The binder covers a patch of strands and loops on the glycine cleavage system H protein from Nitrososphaerota, where nonpolar side chains lie among charged ones. All structures and binding changes here are computed predictions, unconfirmed by measurement.

Target sequence: MSERRSVQERLLTYDNLWVKIEQRSPTPMIRVGIKDTVLKTIGQVEAFRALPKGRCVNKGYPFGSIEHGRKIIILRSPVTGSIVEVNEEVIKNSQLINEDPYGKGWIAVLKPNNIEELNALL

Starting binder: DETEAFDRIKPYEKDEDVSKVLIRFAFDLLNSDDLDEVLEKYKKKRPDLKEVFEANVKFIKELRQ

Co-folded model of the target and the binder:
């Protein structure tokens, strides 16, 4: 039985993204995806692009994008760090973002250069 | 940092068609080992933006040296 619901109460966010901190050895990482409220506004994701695994990115700079019709939303990094994983299933099938935004629709895992940046997300 | 290639999109933010092309270009460029191939592809699509494309390719080439 869960002690805590995942409903809005403790959800970490940054810009258009939900953020989950993953405690990993030797350093914490963040998993990100697109908030369902953003998806309700943009609709069905027709394209997803991301920087490749291993790329460094500054906080607030683009690491990916999503498209629907004429609209494009730039996905900006919550941290200065590097891209450790990109969800290859989402690259193959971007509708996973809409079908399961907080589960299978995750888009990337990032490694912060400075773990103190995570405090700004709490 | 190669993601600074995206800074060139700001003057075009209000033009949805242009900004979309420039964003796609930046991602294609940053995912490619053959920057000249991407450059020629996009110059053919939007020759009016060739200076922006060329500046970004030059910037990325300099960072990868």
């Amino acid at each position: 039985m869960s002690e805590r619901r995942s409903v809005q109460e403790r959800l970490l966010t940054y810009d258009n993204l939900w953020v989950k901190i993953e405690q990993r050895s030797p350093t914490p990482m963040i998993r990100v995806g697109i908030k369902d409220t953003v998806l309700k506004t943009i609709g069905q994701v027709e394209a997803f692009r991301a920087l490749p695994k291993g790329r460094c990115v500054n906080k607030g700079y683009p690491f990916g994008s999503i498209e629907h019709g004429r609209k494009i939303i730039i996905l900006r990094s919550p941290v200065t760090g590097s891209i450790v994983e990109v969800n290859e299933e989402v690259i193959k099938n971007s509708q996973l973002i809409n079908e399961d935004p907080y589960g299978k629709g995750w888009i990337a895992v990032l490694k912060p250069n400075n773990i103190e940046e995570l405090n700004a997300l709490l | 940092d190669e993601t600074e290639a995206f800074d060139r999109i700001k003057p075009y933010e209000k033009d949805e068609d242009v900004s979309k092309v420039l964003i796609r270009f930046a991602f294609d460029l940053l995912n490619s080992d053959d920057l000249d191939e991407v450059l020629e592809k996009y110059k053919k699509k939007r020759p009016d933006l060739k200076e922006v494309f060329e500046a970004n390719v030059k910037f990325i080439k300099e960072l990868r040296q």

Each mutant is built from and compared with the incumbent, the best design so far, and its substitutions carry forward only where stated. Substituted residues are the binder's; their contact partners are the target's.

## Positions 1 and 18

Loop residue Asp1 hydrogen-bonds to Asn58, while Val18 in helix 2 has no lasting target contact. Does binding get worse or better with Asp1→Ser/Val18→Ala?

Better, the prediction says, and both substitutions are kept. Ser1 only grazes Cys56 and Ala18 stays clear of the target, so the contacts do not explain the gain.

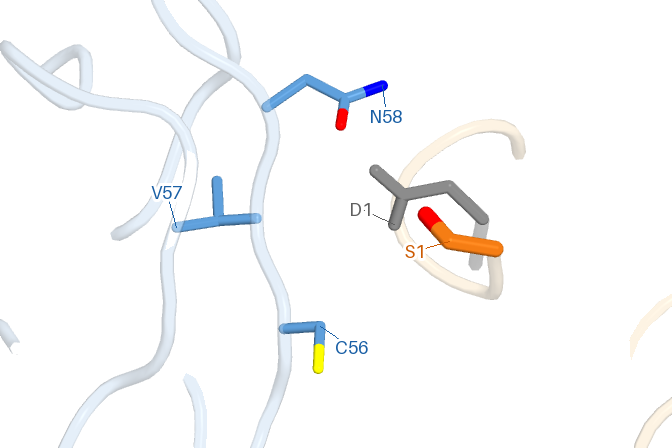
Asp1→Ser near Cys56, Val57 and Asn58, with the old side chain gray, the new one orange and target residues blue. Each close-up shows one of several predicted models, with close polar atoms joined by dashes; the description keeps to bonds found in a majority of the models.

## Positions 1 and 27

Ser1 grazes Cys56. Phe27, in helix 2, rests against Arg49, Ala50, Leu51, Phe63, Gly64 and Ser65. How does Ser1→Tyr/Phe27→Leu look?

Poor; predicted binding deteriorates. Tyr1 lies along Cys56, Val57 and Asn58 and hydrogen-bonds to Asn113, but Leu27 reaches only Arg49, Leu51 and Gly64. Losing the broad aromatic ring may cost more than the tyrosine adds.

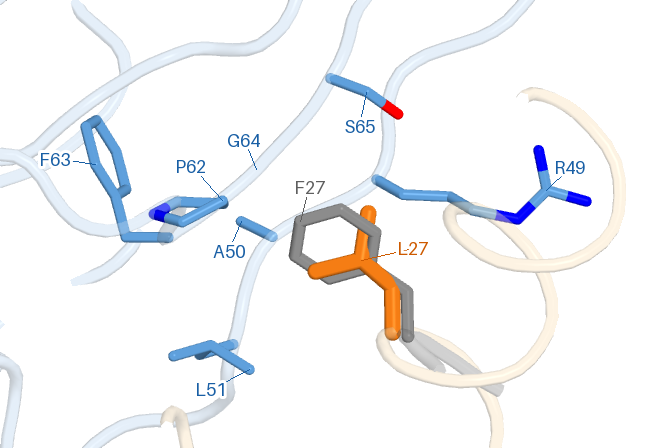
Phe27→Leu beside Arg49, Leu51 and Phe63.

## Positions 3 and 24

Thr3, in helix 1, touches Val57 and Tyr61. Arg24, in helix 2, forms a salt bridge with Glu67 and leans on Arg49 despite their like charges. Should Thr3→Trp/Arg24→Ser bind worse than the incumbent?

Yes, far worse by prediction. The binder cannot be placed reliably. Tryptophan may crowd its site, and serine is too short and uncharged to replace the salt bridge.

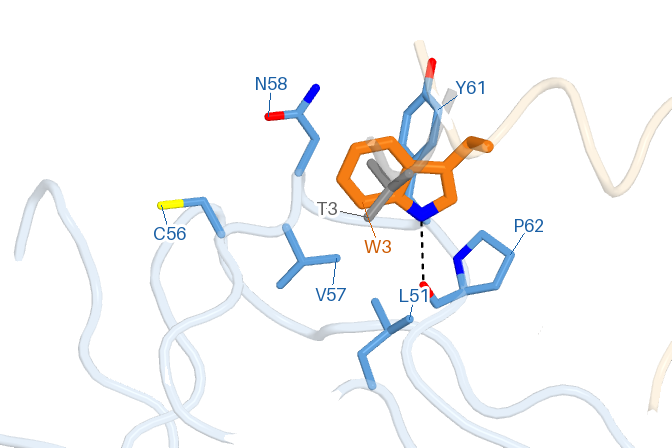
Thr3→Trp near Val57 and Tyr61.

## Positions 6 and 27

Phe6, in helix 1, sits against Leu51 and Pro62, and Phe27 covers the neighbouring patch around Gly64. Is Phe6→Met/Phe27→Ser harmful or helpful?

Very harmful in the model, which finds no dependable binding arrangement. Removing both rings probably strips away much of the nonpolar contact.

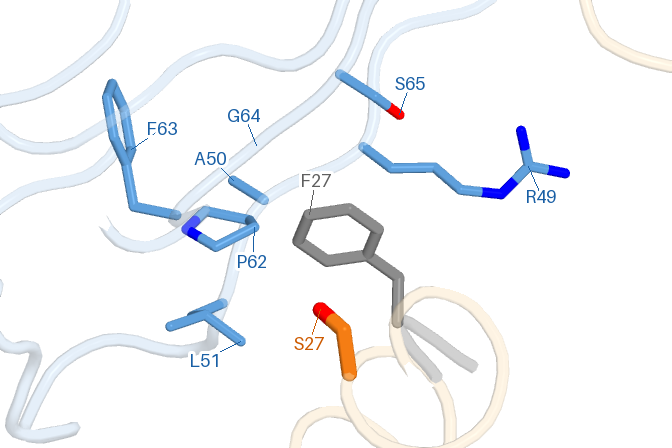
Phe27→Ser, laid onto the earlier design's pose, near Leu51 and Phe63.

## Positions 24 and 28

Arg24 pairs with Glu67, and Asp28, one helical turn along, brushes Arg49. Does Arg24→Lys/Asp28→Ser weaken or strengthen binding?

It is expected to weaken it. Lys24 preserves the salt bridge and the contact with Arg49, whereas Ser28 loses touch with the target. Perhaps the aspartate offset the neighbouring positive charges, or lysine is an imperfect stand-in for arginine.

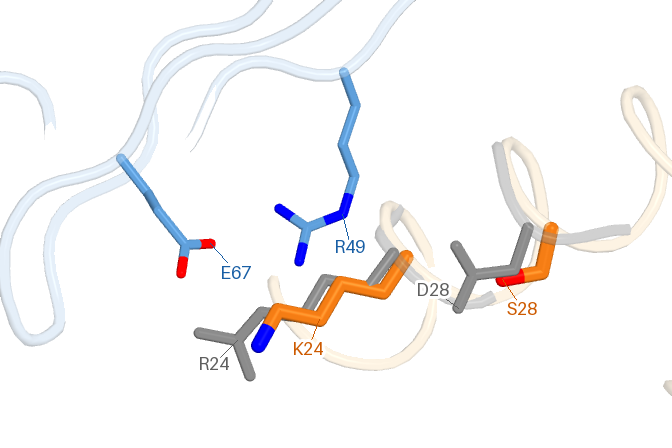
Arg24→Lys/Asp28→Ser beside Arg49 and Glu67.

## Positions 24 and 64

Arg24 bridges to Glu67 but lies near Arg49, and Arg64 in helix 4 lies near the similarly charged Arg55. What is the outlook for Arg24→Glu/Arg64→Glu?

Very poor; predicted binding falls sharply and the binder's position becomes uncertain. Acids might seem to suit the target's arginines, but Glu24 would also face Glu67, plausibly turning attraction into repulsion.

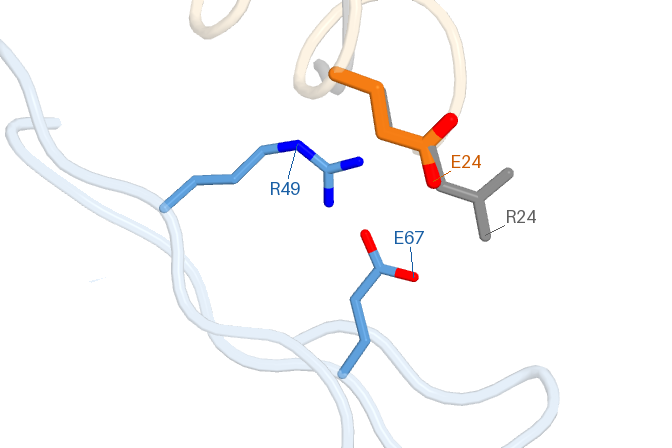
Arg24→Glu, laid onto the earlier design's pose, with Arg49 and Glu67.

## Positions 17 and 27

Asp17, in helix 2, forms a salt bridge with Arg70, and Phe27 spans the patch from Arg49 to Phe63. Should we expect Asp17→Glu/Phe27→Ile to trail the incumbent?

Yes, by a wide computed margin. Glu17 loses the bridge, and Ile27 retains only Arg49 and Gly64. The binder's Thr3 and Ile23 also let go of Val57 and Ile72, respectively. Preserving charge and hydrophobicity seems insufficient when shape changes.

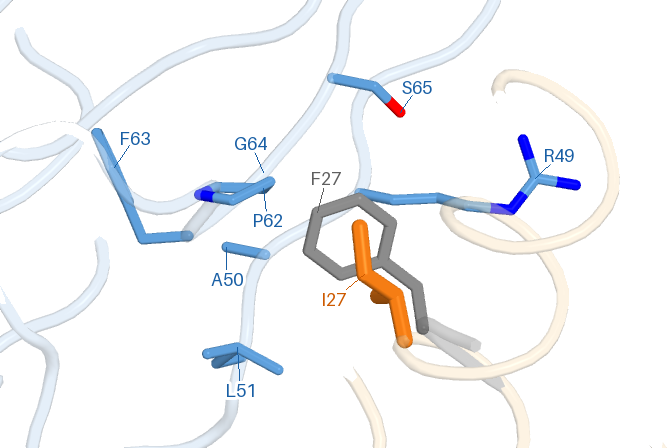
Phe27→Ile near Arg49, Leu51 and Gly64.

## Positions 31 and 64

Asn31, in helix 2, hydrogen-bonds to the Ala50 backbone and touches Pro52; Arg64 is close to Arg55. Does Asn31→Asp/Arg64→Phe help or harm the complex?

It is predicted to do great harm, leaving no trustworthy placement. Aspartate cannot donate a hydrogen bond as asparagine's amide does, which may matter here, though the phenylalanine could also contribute.

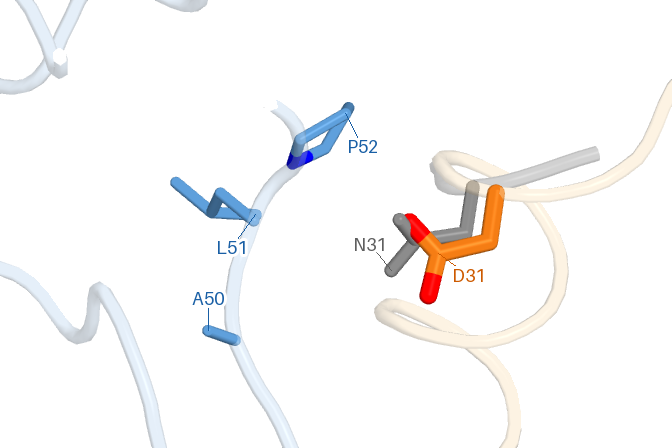
Asn31→Asp, laid onto the earlier design's pose, by Ala50 and Pro52.

## Positions 23 and 31

Ile23, in helix 2, nestles against Ile72 and Ile74, while Asn31 holds the Ala50 backbone. Is binding better or worse with Ile23→Lys/Asn31→Met?

Much worse, the calculation suggests, and the docking is unresolved. Lysine would bring a charge to a greasy surface, and methionine cannot reproduce the amide's hydrogen bond.

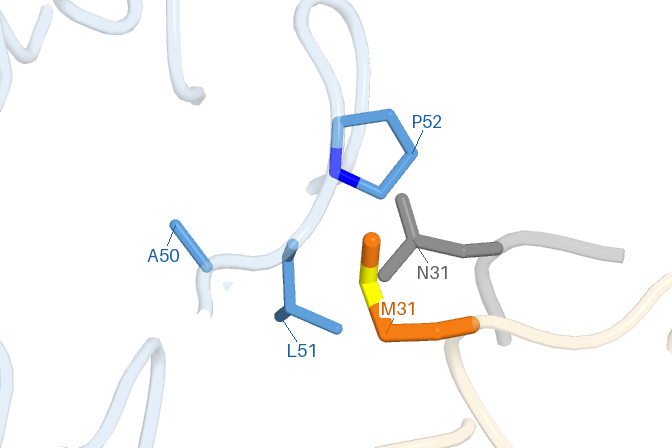
Asn31→Met beside Ala50, Leu51 and Pro52.

## Positions 6 and 31

Phe6 contacts Leu51 and Pro62, and Asn31 meets Ala50 and Pro52. How does Phe6→Leu/Asn31→Met fare?

Badly; modelled binding drops steeply, with no credible arrangement. Both mutants carrying Met31 fare this way, which casts suspicion on it, but neither tests it alone.

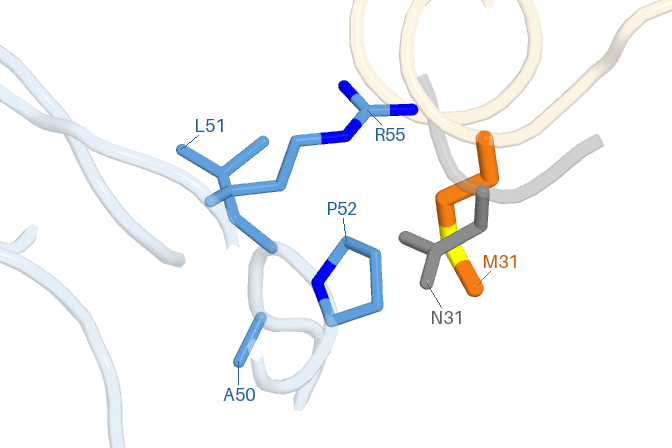
Asn31→Met near Ala50, Pro52 and Arg55.

## Positions 19 and 26

Ser19 and Ala26, both in helix 2, make no persistent contact with the target. Should Ser19→Asn/Ala26→Val bind worse than the incumbent?

No, it is predicted to bind better, and both substitutions carry forward. Asn19 just reaches Ile72, and Val26 stays off the target. The contacts explain little; improved packing within the binder is one possibility.

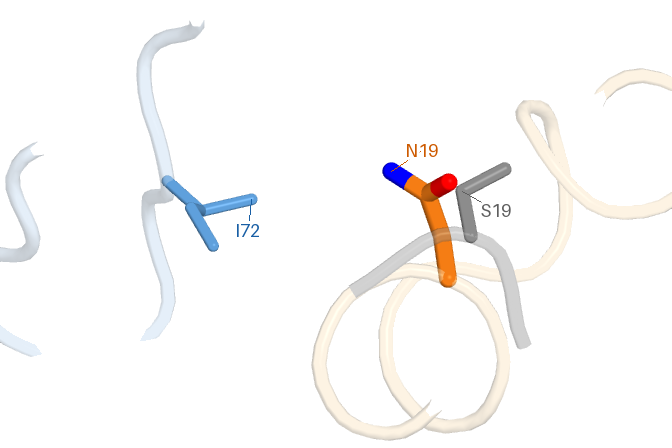
Ser19→Asn next to Ile72.

## Positions 22 and 24

Leu22, in helix 2, does not engage the target, whereas Arg24 meets Arg49 and Glu67. Is Leu22→Gly/Arg24→Ser helpful or harmful?

Harmful, by prediction. Ser24 only skims those partners, and the salt bridge is gone. Gly22 makes no contact and may also loosen the helix.

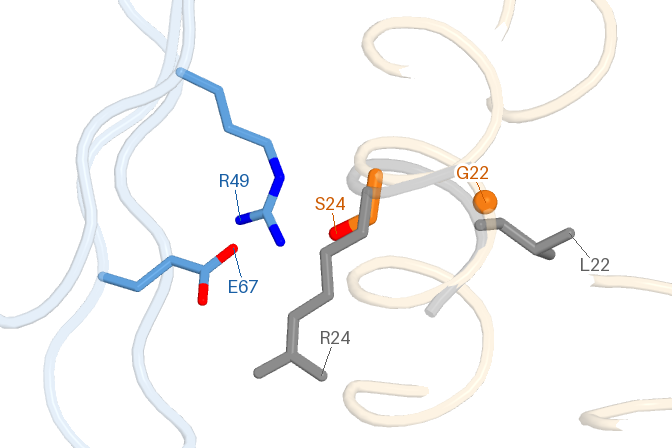
Leu22→Gly/Arg24→Ser with Arg49 and Glu67.

## Positions 24 and 27

Arg24 and Phe27 both lean on Arg49, the first also reaching Glu67 and the second Leu51 and Phe63. Which way does binding move with Arg24→Lys/Phe27→Gln?

Far downward in the prediction, with no convincing bound position. Lysine maintained the salt bridge earlier, so polar glutamine on the nonpolar patch is the likelier cause.

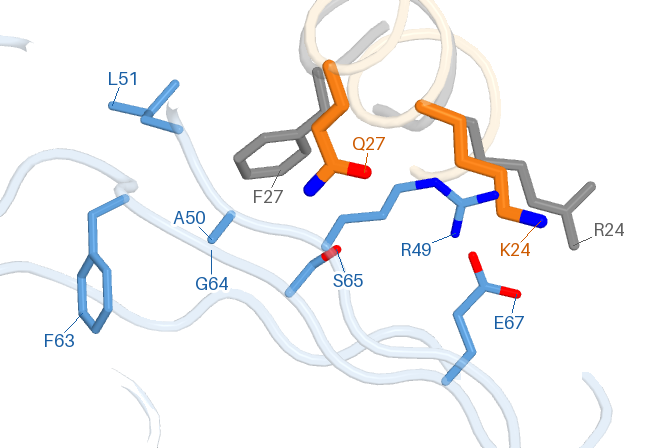
Arg24→Lys/Phe27→Gln, laid onto the earlier design's pose, near Arg49, Phe63 and Glu67.

## Positions 24 and 39

Arg24 supplies the bridge to Glu67, while Leu39 in helix 3 has no regular target partner. How does Arg24→Ser/Leu39→Lys look?

Unfavorable; computed binding declines. Ser24 again only brushes Arg49 and Glu67, and Lys39 touches neither these nor other target residues steadily. A similar decline with a different companion substitution points toward the lost arginine.

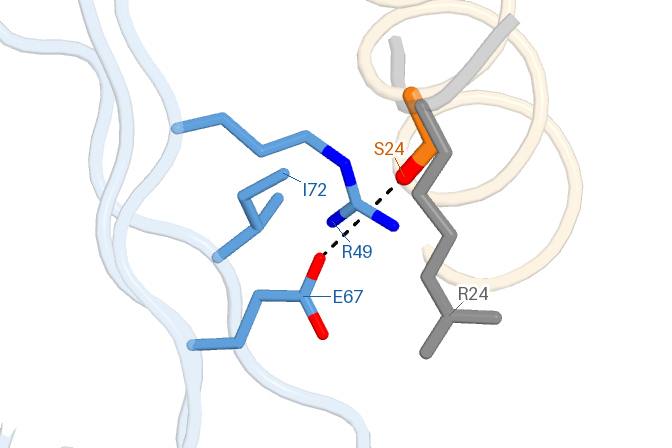
Arg24→Ser near Arg49, Glu67 and Ile72.

## Positions 2 and 28

Glu2, in helix 1, forms a salt bridge with Arg55, and Asp28 lightly touches Arg49. Would Glu2→Pro/Asp28→Glu bind less well than the incumbent?

Yes, according to the model. Pro2 merely grazes Arg55, Glu28 disengages, and the binder's Lys20 slips off Ile72. Weaker pairing with the target's arginines is a reasonable explanation.

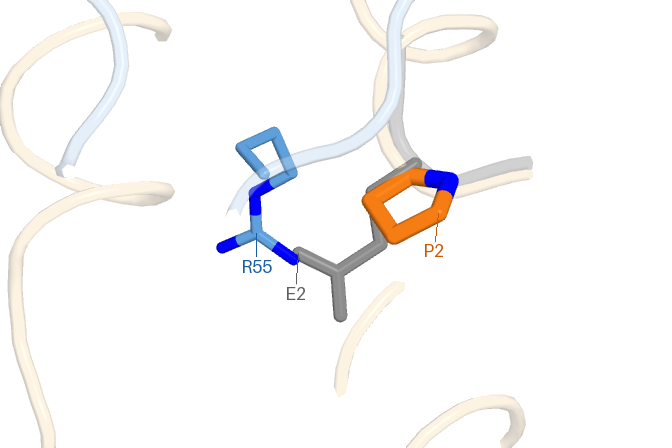
Glu2→Pro beside Arg55.

## Positions 6 and 20

Phe6 rests on Pro62. Lys20, in helix 2, lies against Glu67 and Ile72 and hydrogen-bonds to the Gly69 backbone. Is Phe6→Tyr/Lys20→Pro good or bad for the complex?

Very bad, as predicted binding goes. Tyr6 keeps the Pro62 contact, but Pro20 loses all of lysine's partners. Proline lacks a backbone amide hydrogen and may distort the main binding helix.

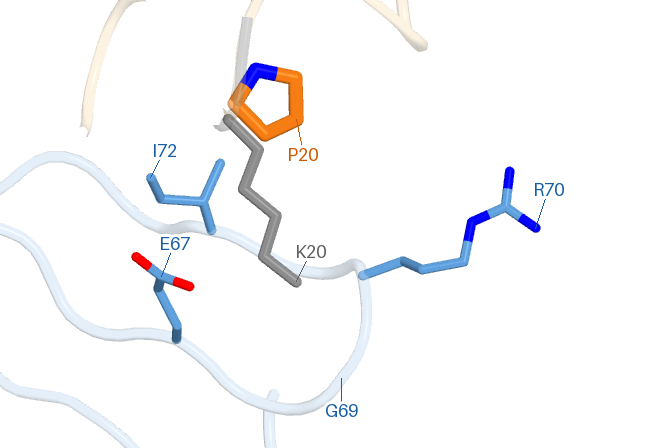
Lys20→Pro near Glu67, Gly69 and Ile72.

## Positions 20 and 30

Lys20 meets Glu67, Gly69 and Ile72. Leu30, in helix 2, touches Leu51 and makes a backbone hydrogen bond to Arg55. Does binding get worse or better with Lys20→Ile/Leu30→Ile?

Better, the prediction indicates, and both are kept. Ile20 retains only Ile72, so lysine's hydrogen bond appears dispensable. Ile30 keeps leucine's interactions and adds packing against Pro52 and Arg55. Elsewhere in the binder, Thr3 gains Leu51, Asp28 forms a salt bridge with Arg49, and Phe27 loses Ser65. A snugger nonpolar fit may be responsible, though neither substitution is tested alone.

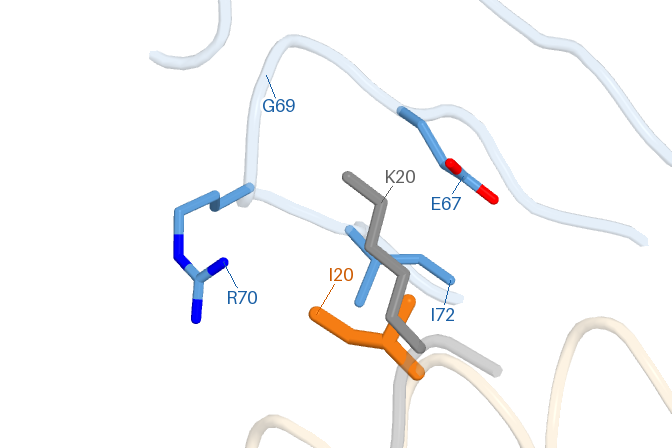
Lys20→Ile near Glu67, Gly69 and Ile72.

## What the target asks of a binder

The best design carries Asp1→Ser/Val18→Ala/Ser19→Asn/Lys20→Ile/Ala26→Val/Leu30→Ile. It is predicted to bind far better than the start, with a confidently modelled interface.

Final binder: SETEAFDRIKPYEKDEDANIVLIRFVFDLINSDDLDEVLEKYKKKRPDLKEVFEANVKFIKELRQ

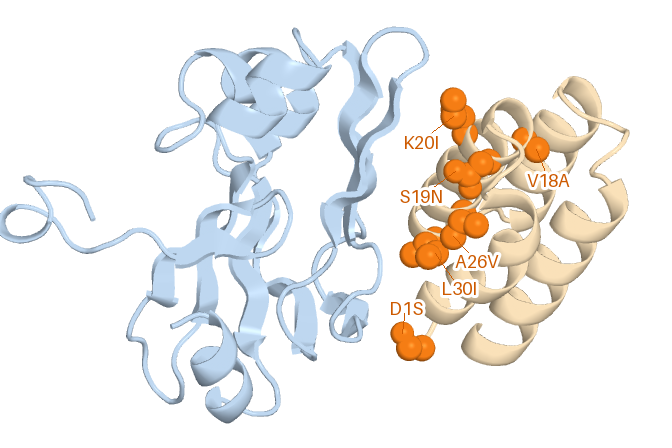
The final complex, with the target pale blue, the binder pale orange and side chains that differ from the start as orange spheres.

Because substitutions come in pairs, preferences at single positions are inferences. The predictions favor a helix 2 with a nonpolar face: Phe27's ring over the target's Leu51, Phe63 and Gly64, Ile20 and Ile23 against its Ile72, and Ile30 against its Leu51 and Pro52. From helix 1, a small Thr3 and an aromatic Phe6 extend that face to the target's Val57 and Pro62.

Around this core they favor matched polar partners: binder Arg24 with target Glu67, binder Asn31 with the target's Ala50 backbone, and binder Glu2, Asp17 and Asp28 with target Arg55, Arg70 and Arg49, respectively.

They disfavor aliphatic or polar replacements for the binder's Phe27, a short or acidic residue at 24, loss of the amide at 31, charge at 23, and proline or glycine within helix 2. Relieving a like-charge contact looks unrewarding when it sacrifices a salt bridge.